Side-chain replacements in a minibinder against a Sphingobacteriaceae clan AA aspartic protease

Target, a clan AA aspartic protease from Sphingobacteriaceae, or possibly one domain of it: MEEFIIPLQLINLQGDGFHLLVEVFVYGQSFNLVLDTGASKTSLDKDTITLLLEGEDTIQHLPDQHAVGLGTTTMERYIAVLPEFKIGDLGITAYEVPVFDLSTIKYAYEQLNLPSVIGVLGGDILVEYQAVIDYKSLIMRLCK

Starting minibinder, 86 residues: GLYLYGEAKMELVITFGKDKDGKPKIKILLQIYARREEDGELDSFDFSISFYTKKTPEEIKKETIEFYKKRFPNFKESDIKFEYEN

Predicted starting complex, target first:
């Protein structure tokens, strides 16, 4: 098994807690995700992913699949298949990931003048790669 | 590619409160979840953040409602739950 040591950025929420940011690479470009052990799956922002899909058809419908929305507020659910998704030197090819309008998260970060983020890193990555989060050293260990 | 794959429910709660010293703060809770019709699998995540603000609750409500009306054509003000804590 190969081990990957990923630096984490500690974000002060201005006197009310902390978040951890993880640098990732999508289409060769660097972005930040919020490390979110409360998220079942990694999720990325629609506006960001749409801009990264150079020259591709940005929206495709899967004719025999539907999601069931509950309540009065709904948003479109997307799935992206990314040719490559990197966390440090750990690479994932053909990475299938949920995509939503995550403007609420970006809005919250903007209100605090924090580094921009494009989503959350969740349990699909953390479980698959046996993540160990080290708050003392501010690193995350992933194993592939 | 990017595939449109149904709909998800968004639940947004914005809570106006104060810390133990009386300093105004906001909590934002966002839940996104969807259940696939064919197998009932749930895609979900929760996001929560709290922070201090100098803006009044009235200012935050106005800005938030205007922000979502631009992004969601069928958005209604009742789609955001605004709560007040002591």
């Amino acid at each position: 098994m190969e081990e990957f040591i990923i630096p984490l950025q500690l974000i002060n929420l201005q006197g009310d807690g902390f978040h951890l940011l993880v640098e990732v690479f999508v289409y060769g470009q660097s972005f930040n995700l919020v490390l979110d052990t409360g998220a079942s799956k990694t999720s990325l922002d629609k506006d960001t992913i749409t801009l990264l899909l150079e020259g591709e058809d940005t929206i495709q419908h899967l004719p025999d699949q539907h999601a069931v929305g509950l309540g009065t507020t709904t948003m479109e659910r997307y799935i992206a298949v990314l040719p490559e998704f990197k966390i440090g030197d750990l690479g994932i090819t053909a990475y299938e990931v949920p995509v939503f309008d995550l403007s609420t998260i970006k809005y919250a970060y903007e209100q605090l003048n924090l580094p921009s983020v494009i989503g959350v890193l969740g349990g699909d990555i953390l479980v698959e790669y046996q993540a160990v989060i080290d708050y003392k050293s501010l690193i995350m260990r992933l194993c592939k | 590619g990017l595939y449109l794959y149904g709909e998800a429910k968004m639940e947004l709660v914005i809570t106006f409160g104060k810390d133990k010293d009386g300093k105004p703060k906001i909590k934002i809770l966002l839940q996104i979840y969807a259940r696939r019709e064919e197998d009932g699998e749930l895609d979900s995540f929760d996001f929560s953040i709290s922070f201090y603000t100098k803006k009044t609750p009235e200012e935050i409500k106005k800005e938030t409602i205007e922000f979502y009306k631009k992004r969601f054509p069928n958005f209604k003000e009742s789609d955001i739950k605004f709560e007040y804590e002591n």

The binder's first strand pairs backbone to backbone with the target between T73 and V81, and with target Q60. Its third strand lays F45, F47 and I49 across a largely hydrophobic surface that includes target L13, H19, L102, I105, Y109 and L112, while binder E41 and D43 meet a basic patch formed by target K41 and R77. The binder's helix lies against target S103, T104 and Y107, with binder R71 reaching target D47 and D101.

All structures are predictions, and every effect on binding reflects a computed assessment of the interface rather than a measurement. Each step applies its replacements to the running best, initially the starting design.

1. L4S/E38W scores below the starting design. On the binder's first strand, S4 keeps the leucine's neighbours, target H61, E76 and Y78, and adds hydrogen bonds to target E76 and the L62 backbone. Binder loop position 38 has no stable contact in either form. The new bonds may not repay the loss of nonpolar bulk, although the tryptophan could carry its own cost.

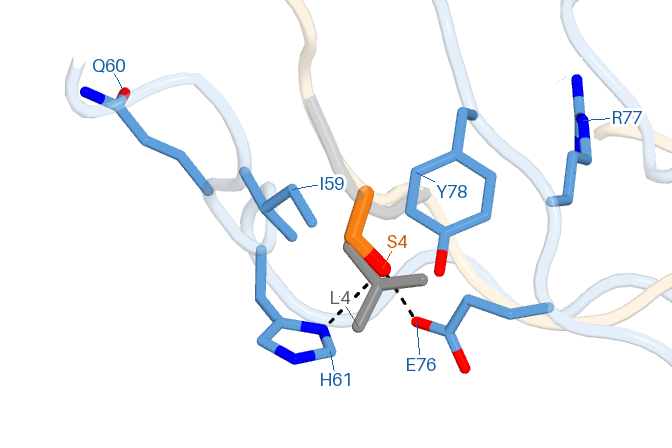
L4S beside target H61, E76 and Y78, with the old side chain gray, the new one orange and target residues blue. The close-ups each come from a single predicted structure, whose polar contacts are dashed; the text counts only contacts that most of the models share.

2. K9R/E37W/I49V/E63M also scores below the start. Binder I49 rests against target L13, H19, A108, Y109 and L112, whereas the shorter valine retains only L13. Binder R9 gains contact with target G71 and T72, and positions 37 and 63 make little or none before or after. Poorer filling of the hydrophobic patch is the likeliest cause, though it is not isolated.

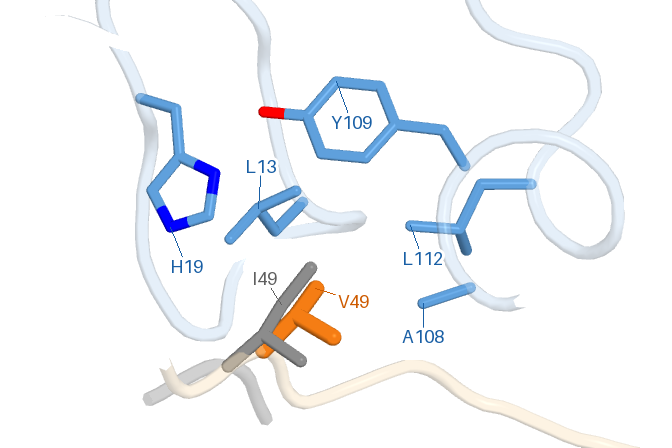
I49V among target L13, H19, A108, Y109 and L112.

3. With G1W/R71D, the design scores below the running best. Binder W1 leans on target V81 but lacks the glycine's backbone hydrogen bond to it. In the helix, binder D71 loses the salt bridges to target D47 and D101, which probably repel it. The binder shifts and its L2 leaves target Y78, A80 and V99; either replacement could be responsible.

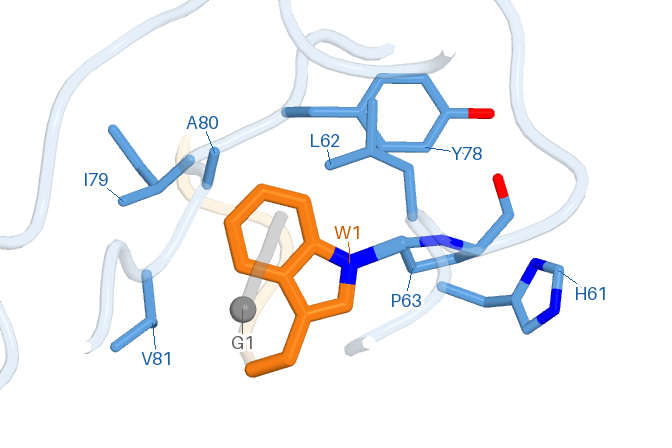
G1W near target Y78, A80 and V81, with the old binder laid onto the new pose.

4. Y3D/D46N/I49P/S50V scores far below the running best. The binder cannot be placed reliably, so no new contacts can be read. Previously, its Y3 pairs with target I79, its I49 fills the hydrophobic patch, its S50 meets target D16 and its D46 only grazes the surface. Proline lacks an amide hydrogen and suits strands poorly, so distortion of the third strand is plausible.

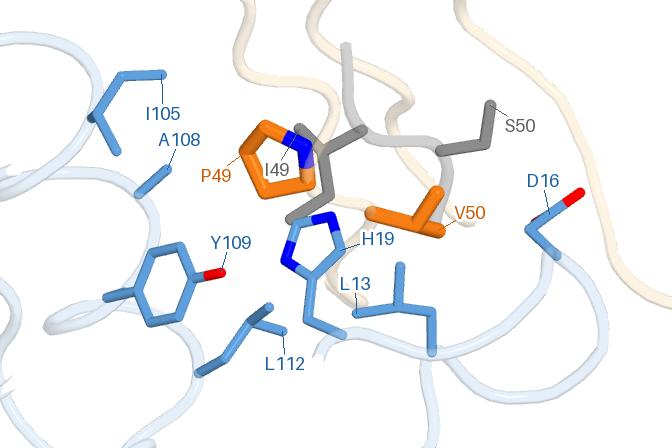
I49P and S50V with target L13, D16, H19, Y109 and L112.

5. F67L/R71H scores about level with the starting design, which remains the running best. Binder L67 keeps target S103 but loses Y107, and binder H71 trades the arginine's salt bridges for a hydrogen bond to target D47. The binder shifts, gaining contacts at target T104, Y107 and A108 that may offset losses at Y78, A80 and V81.

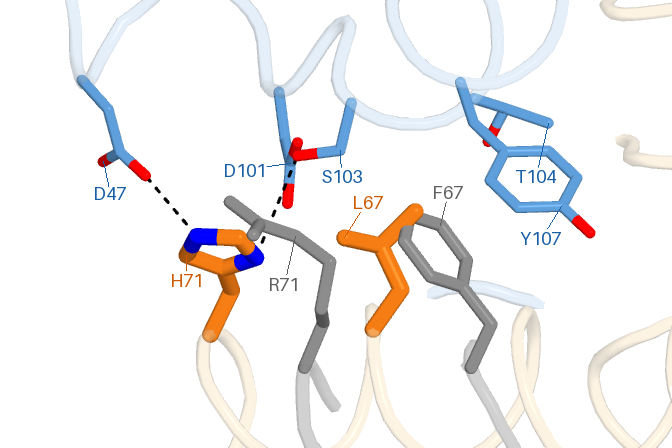
R71H and F67L near target D47, D101, S103 and Y107.

6. F45I/F67L scores above the start and becomes the running best. On the third strand, binder I45 keeps target S43, L102 and V120, gives up A39 and I105, and reaches F100. Binder L67 here retains both target S103 and Y107, and binder E63 gains a hydrogen bond to that tyrosine. Smaller aliphatic side chains may let the surfaces settle together, but neither replacement is tested alone.

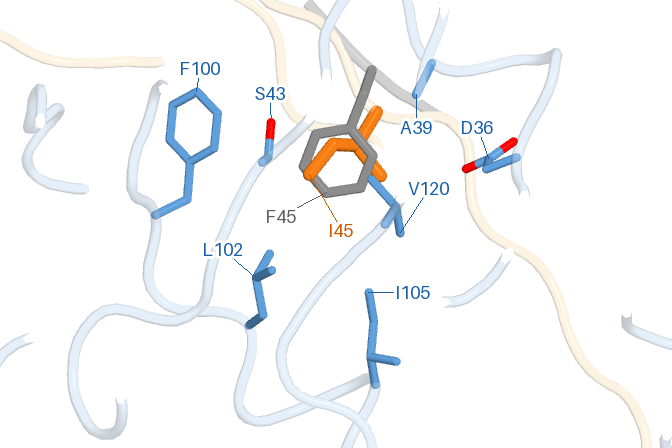
F45I among target S43, F100, L102 and V120.

7. E7D/S48I/Y68F/R71N scores below the new running best. Binder D7 loosens its contact with target T74, I48 loses a backbone hydrogen bond to target H19, and F68 lacks the hydroxyl that bonds to target T104. Binder N71 hydrogen-bonds to target D101 and S103 but cannot form salt bridges. The combined loss of polar interactions probably outweighs that gain.

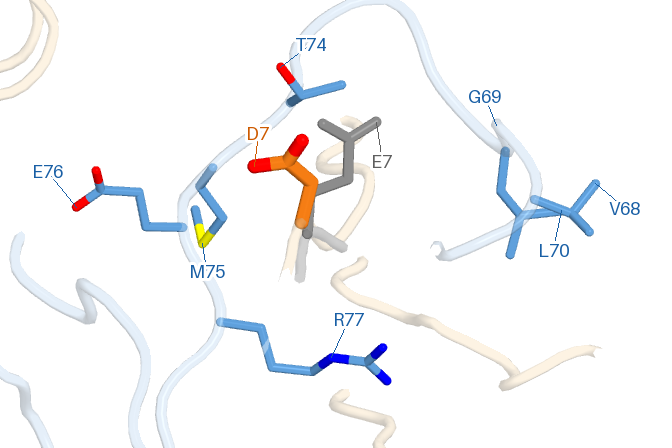
E7D beside target T74, M75, E76 and R77.

8. Y5L/L30A/I60M/L67I scores far below the running best. Binder L5 preserves the tyrosine's backbone pairing and packing around target R77, and position 60 is peripheral either way. However, binder A30 on the second strand no longer reaches target I105, I67 loses target S103, and binder L12 and T64 come away from target T104 and Y107. This suggests that thinner packing along the target helix drives the decline.

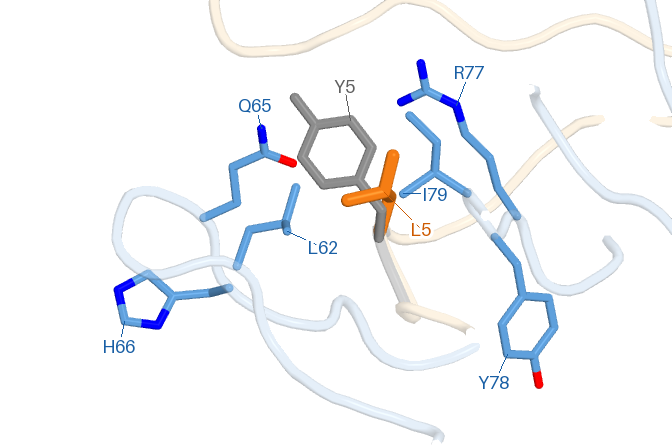
Y5L beside target L62, R77, Y78 and I79.

9. The set Y3S/R36D/I49A/E63M scores below the running best. Binder A49 scarcely reaches the hydrophobic patch, echoing the valine of step 2. Binder S3 keeps its backbone pairing but loses packing against target Q60, and M63 gives up the hydrogen bond to target Y107. R36D removes a positive charge near target R77, but any relief appears too small to compensate.

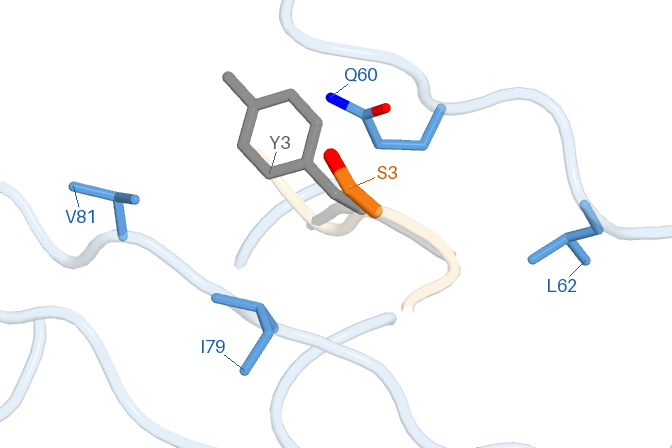
Y3S near target Q60, L62, I79 and V81.

10. M10Q/S44G/T64L/Y68Q scores above the running best and is carried forward together with F45I/F67L. Binder Q10 still lies against target M75 and restores a backbone hydrogen bond to target T73 seen at the start. In the helix, binder L64 offers target Y107 a more hydrophobic partner, and Q68 preserves the hydrogen bond to target T104. Binder G44 loses the serine's bonds to target S40. Better strand pairing and helix packing may explain the gain, but credit cannot be assigned individually.

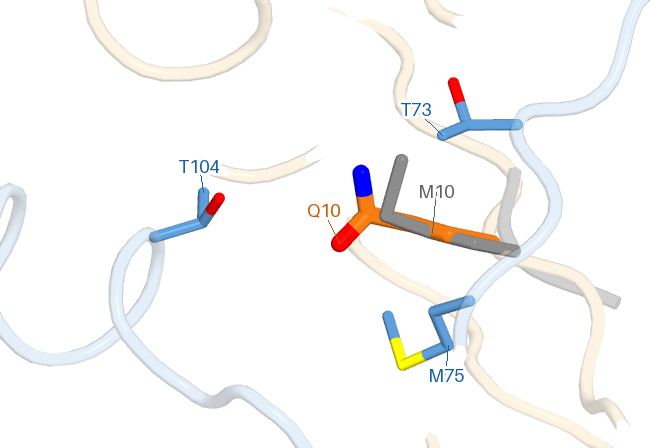
M10Q with target T73, M75 and T104.

11. E7K/E66D scores about the same as this running best and is not kept. Binder K7 stays against target T74 and also reaches D64, while binder helix position 66 has no lasting contact. Position 7 therefore seems not to need a negative charge.

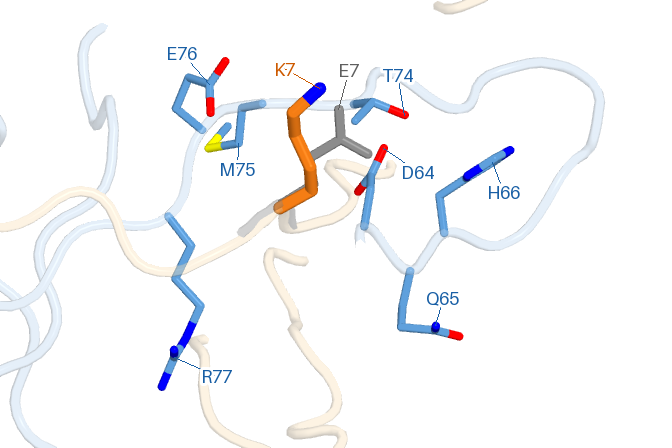
E7K near target D64, T74 and E76.

12. F51M/F72L scores roughly level, leaving the running best unchanged. Binder M51, on the third strand, keeps target Q111 and L112 and adds A108. Binder loop residue L72 holds target M75 but loses T73 and D101. Both positions appear to accept nonaromatic hydrophobic residues, unless opposing effects cancel.

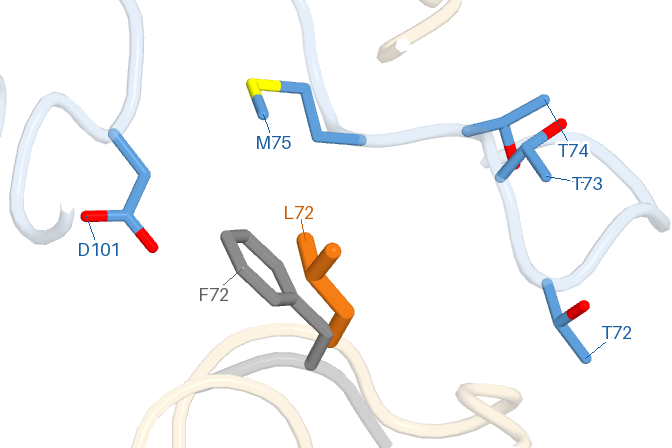
F72L beside target T73, M75 and D101.

13. S50T/R71H scores on a par with the running best and is set aside. Binder T50 retains a hydroxyl and the hydrogen bond to target D16. Binder H71 loses the salt bridges but hydrogen-bonds to target D101 and stays against S103. As in step 5, the arginine's charge pairing appears dispensable when histidine takes its place.

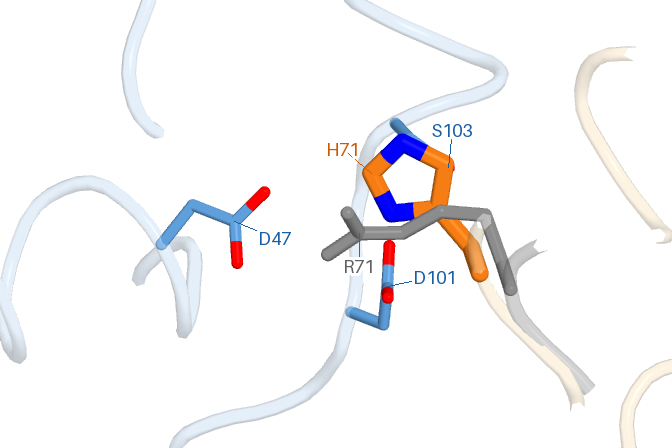
R71H with target D47, D101 and S103.

14. For E7W/E37Q, the score is essentially unchanged and the running best stands. Binder W7 contacts target L70 instead of T74, and binder loop position 37 stays free of stable contacts. The new packing may balance losses elsewhere, including that between binder I45 and target V120.

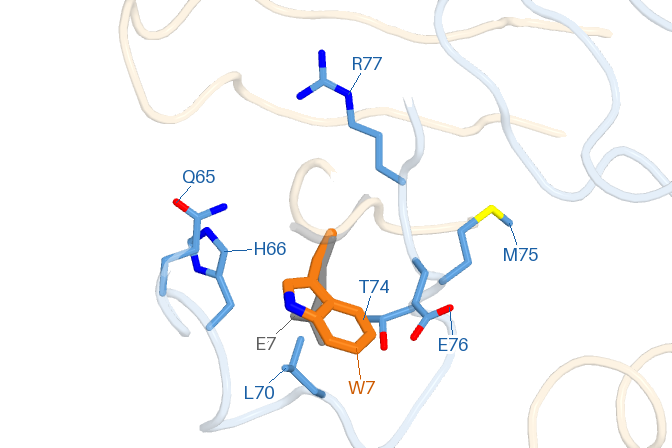
E7W near target L70, T74 and E76.

15. S50T/L67M scores alongside the running best and is not adopted. Binder T50 touches target D16, this time without a hydrogen bond. The flexible binder M67 keeps target S103 and Y107 and adds T104, suggesting that methionine can cover this part of the target helix about as well as leucine.

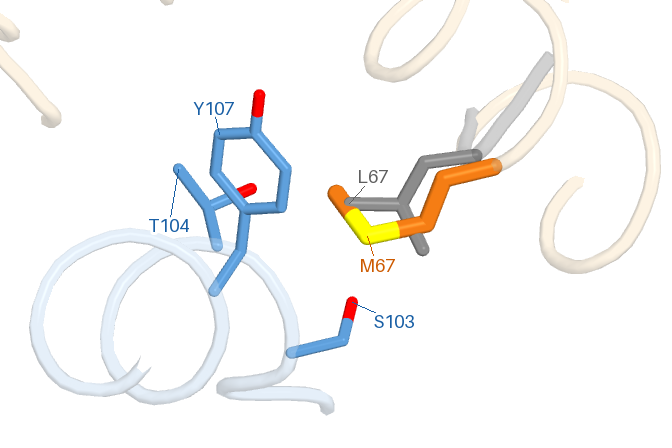
L67M against target S103, T104 and Y107.

16. Y3F/E7D/Q10I/I32L scores below the running best. Binder F3 and I10 lose backbone hydrogen bonds to target I79 and T73 respectively, D7 leaves target T74, and L32 keeps target F100 but not M75. The binder shifts, and its G1 and L2 lose contacts too. Weakened pairing along the first strand is the probable cause, although the responsible replacement is unclear.

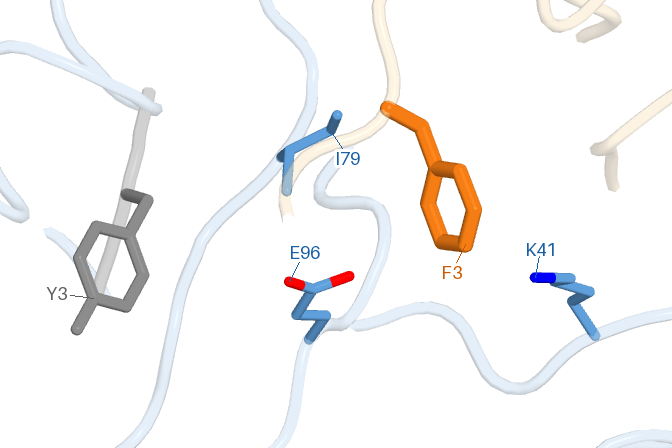
Y3F with target K41, I79 and E96, the old binder overlaid on the new pose.

17. K25R/R36K/D43F/F47Y scores below the running best. Binder R25 gains a salt bridge to target D16, and K36 no longer sits close to the like charge of target K41. However, binder F43 forfeits the salt bridges to target K41 and R77, binder E41 loses its own, and Y47 loses target Y109. Leaving the basic patch unpaired is a likely cost, and a hydroxyl on the hydrophobic surface may add to it.

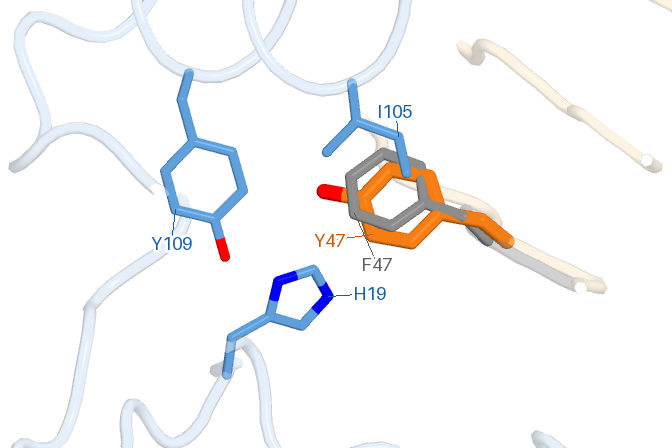
F47Y among target H19, I105 and Y109.

The best design overall comes from step 10 and carries M10Q/S44G/F45I/T64L/F67L/Y68Q. It scores far above the start, and its interface is predicted with confidence.

Final sequence: GLYLYGEAKQELVITFGKDKDGKPKIKILLQIYARREEDGELDGIDFSISFYTKKTPEEIKKELIELQKKRFPNFKESDIKFEYEN

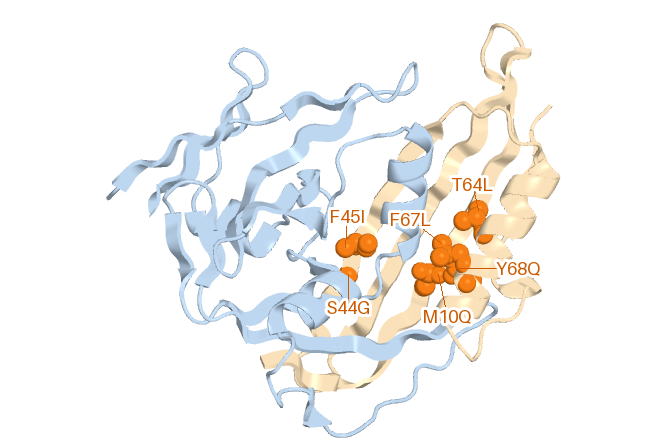
The final complex, with the target pale blue, the binder pale orange and side chains that differ from the start as orange spheres.

Because the replacements come in groups, preferences at single positions remain inferences. The predictions favor a binder whose first strand stays paired from target T73 to V81, with G1, L2, Y3, L4 and Q10 in place. Binder position 7 accepts glutamate, lysine or tryptophan, whereas aspartate appears only in lower-scoring designs. On the third strand, they favor hydrophobic I45, F47 and I49, along with acidic E41 and D43 facing the target's basic patch.

Against the target helix, the predictions favor binder L30 and L64, leucine or methionine at 67, and a hydrogen-bonding residue such as glutamine at 68. Arginine or histidine at 71 suits target D47 and D101. The replacements to avoid are a smaller residue or proline at binder position 49, truncation at 30, loss of the acid at 43, an acid at 71, and any combination that unpairs the first strand.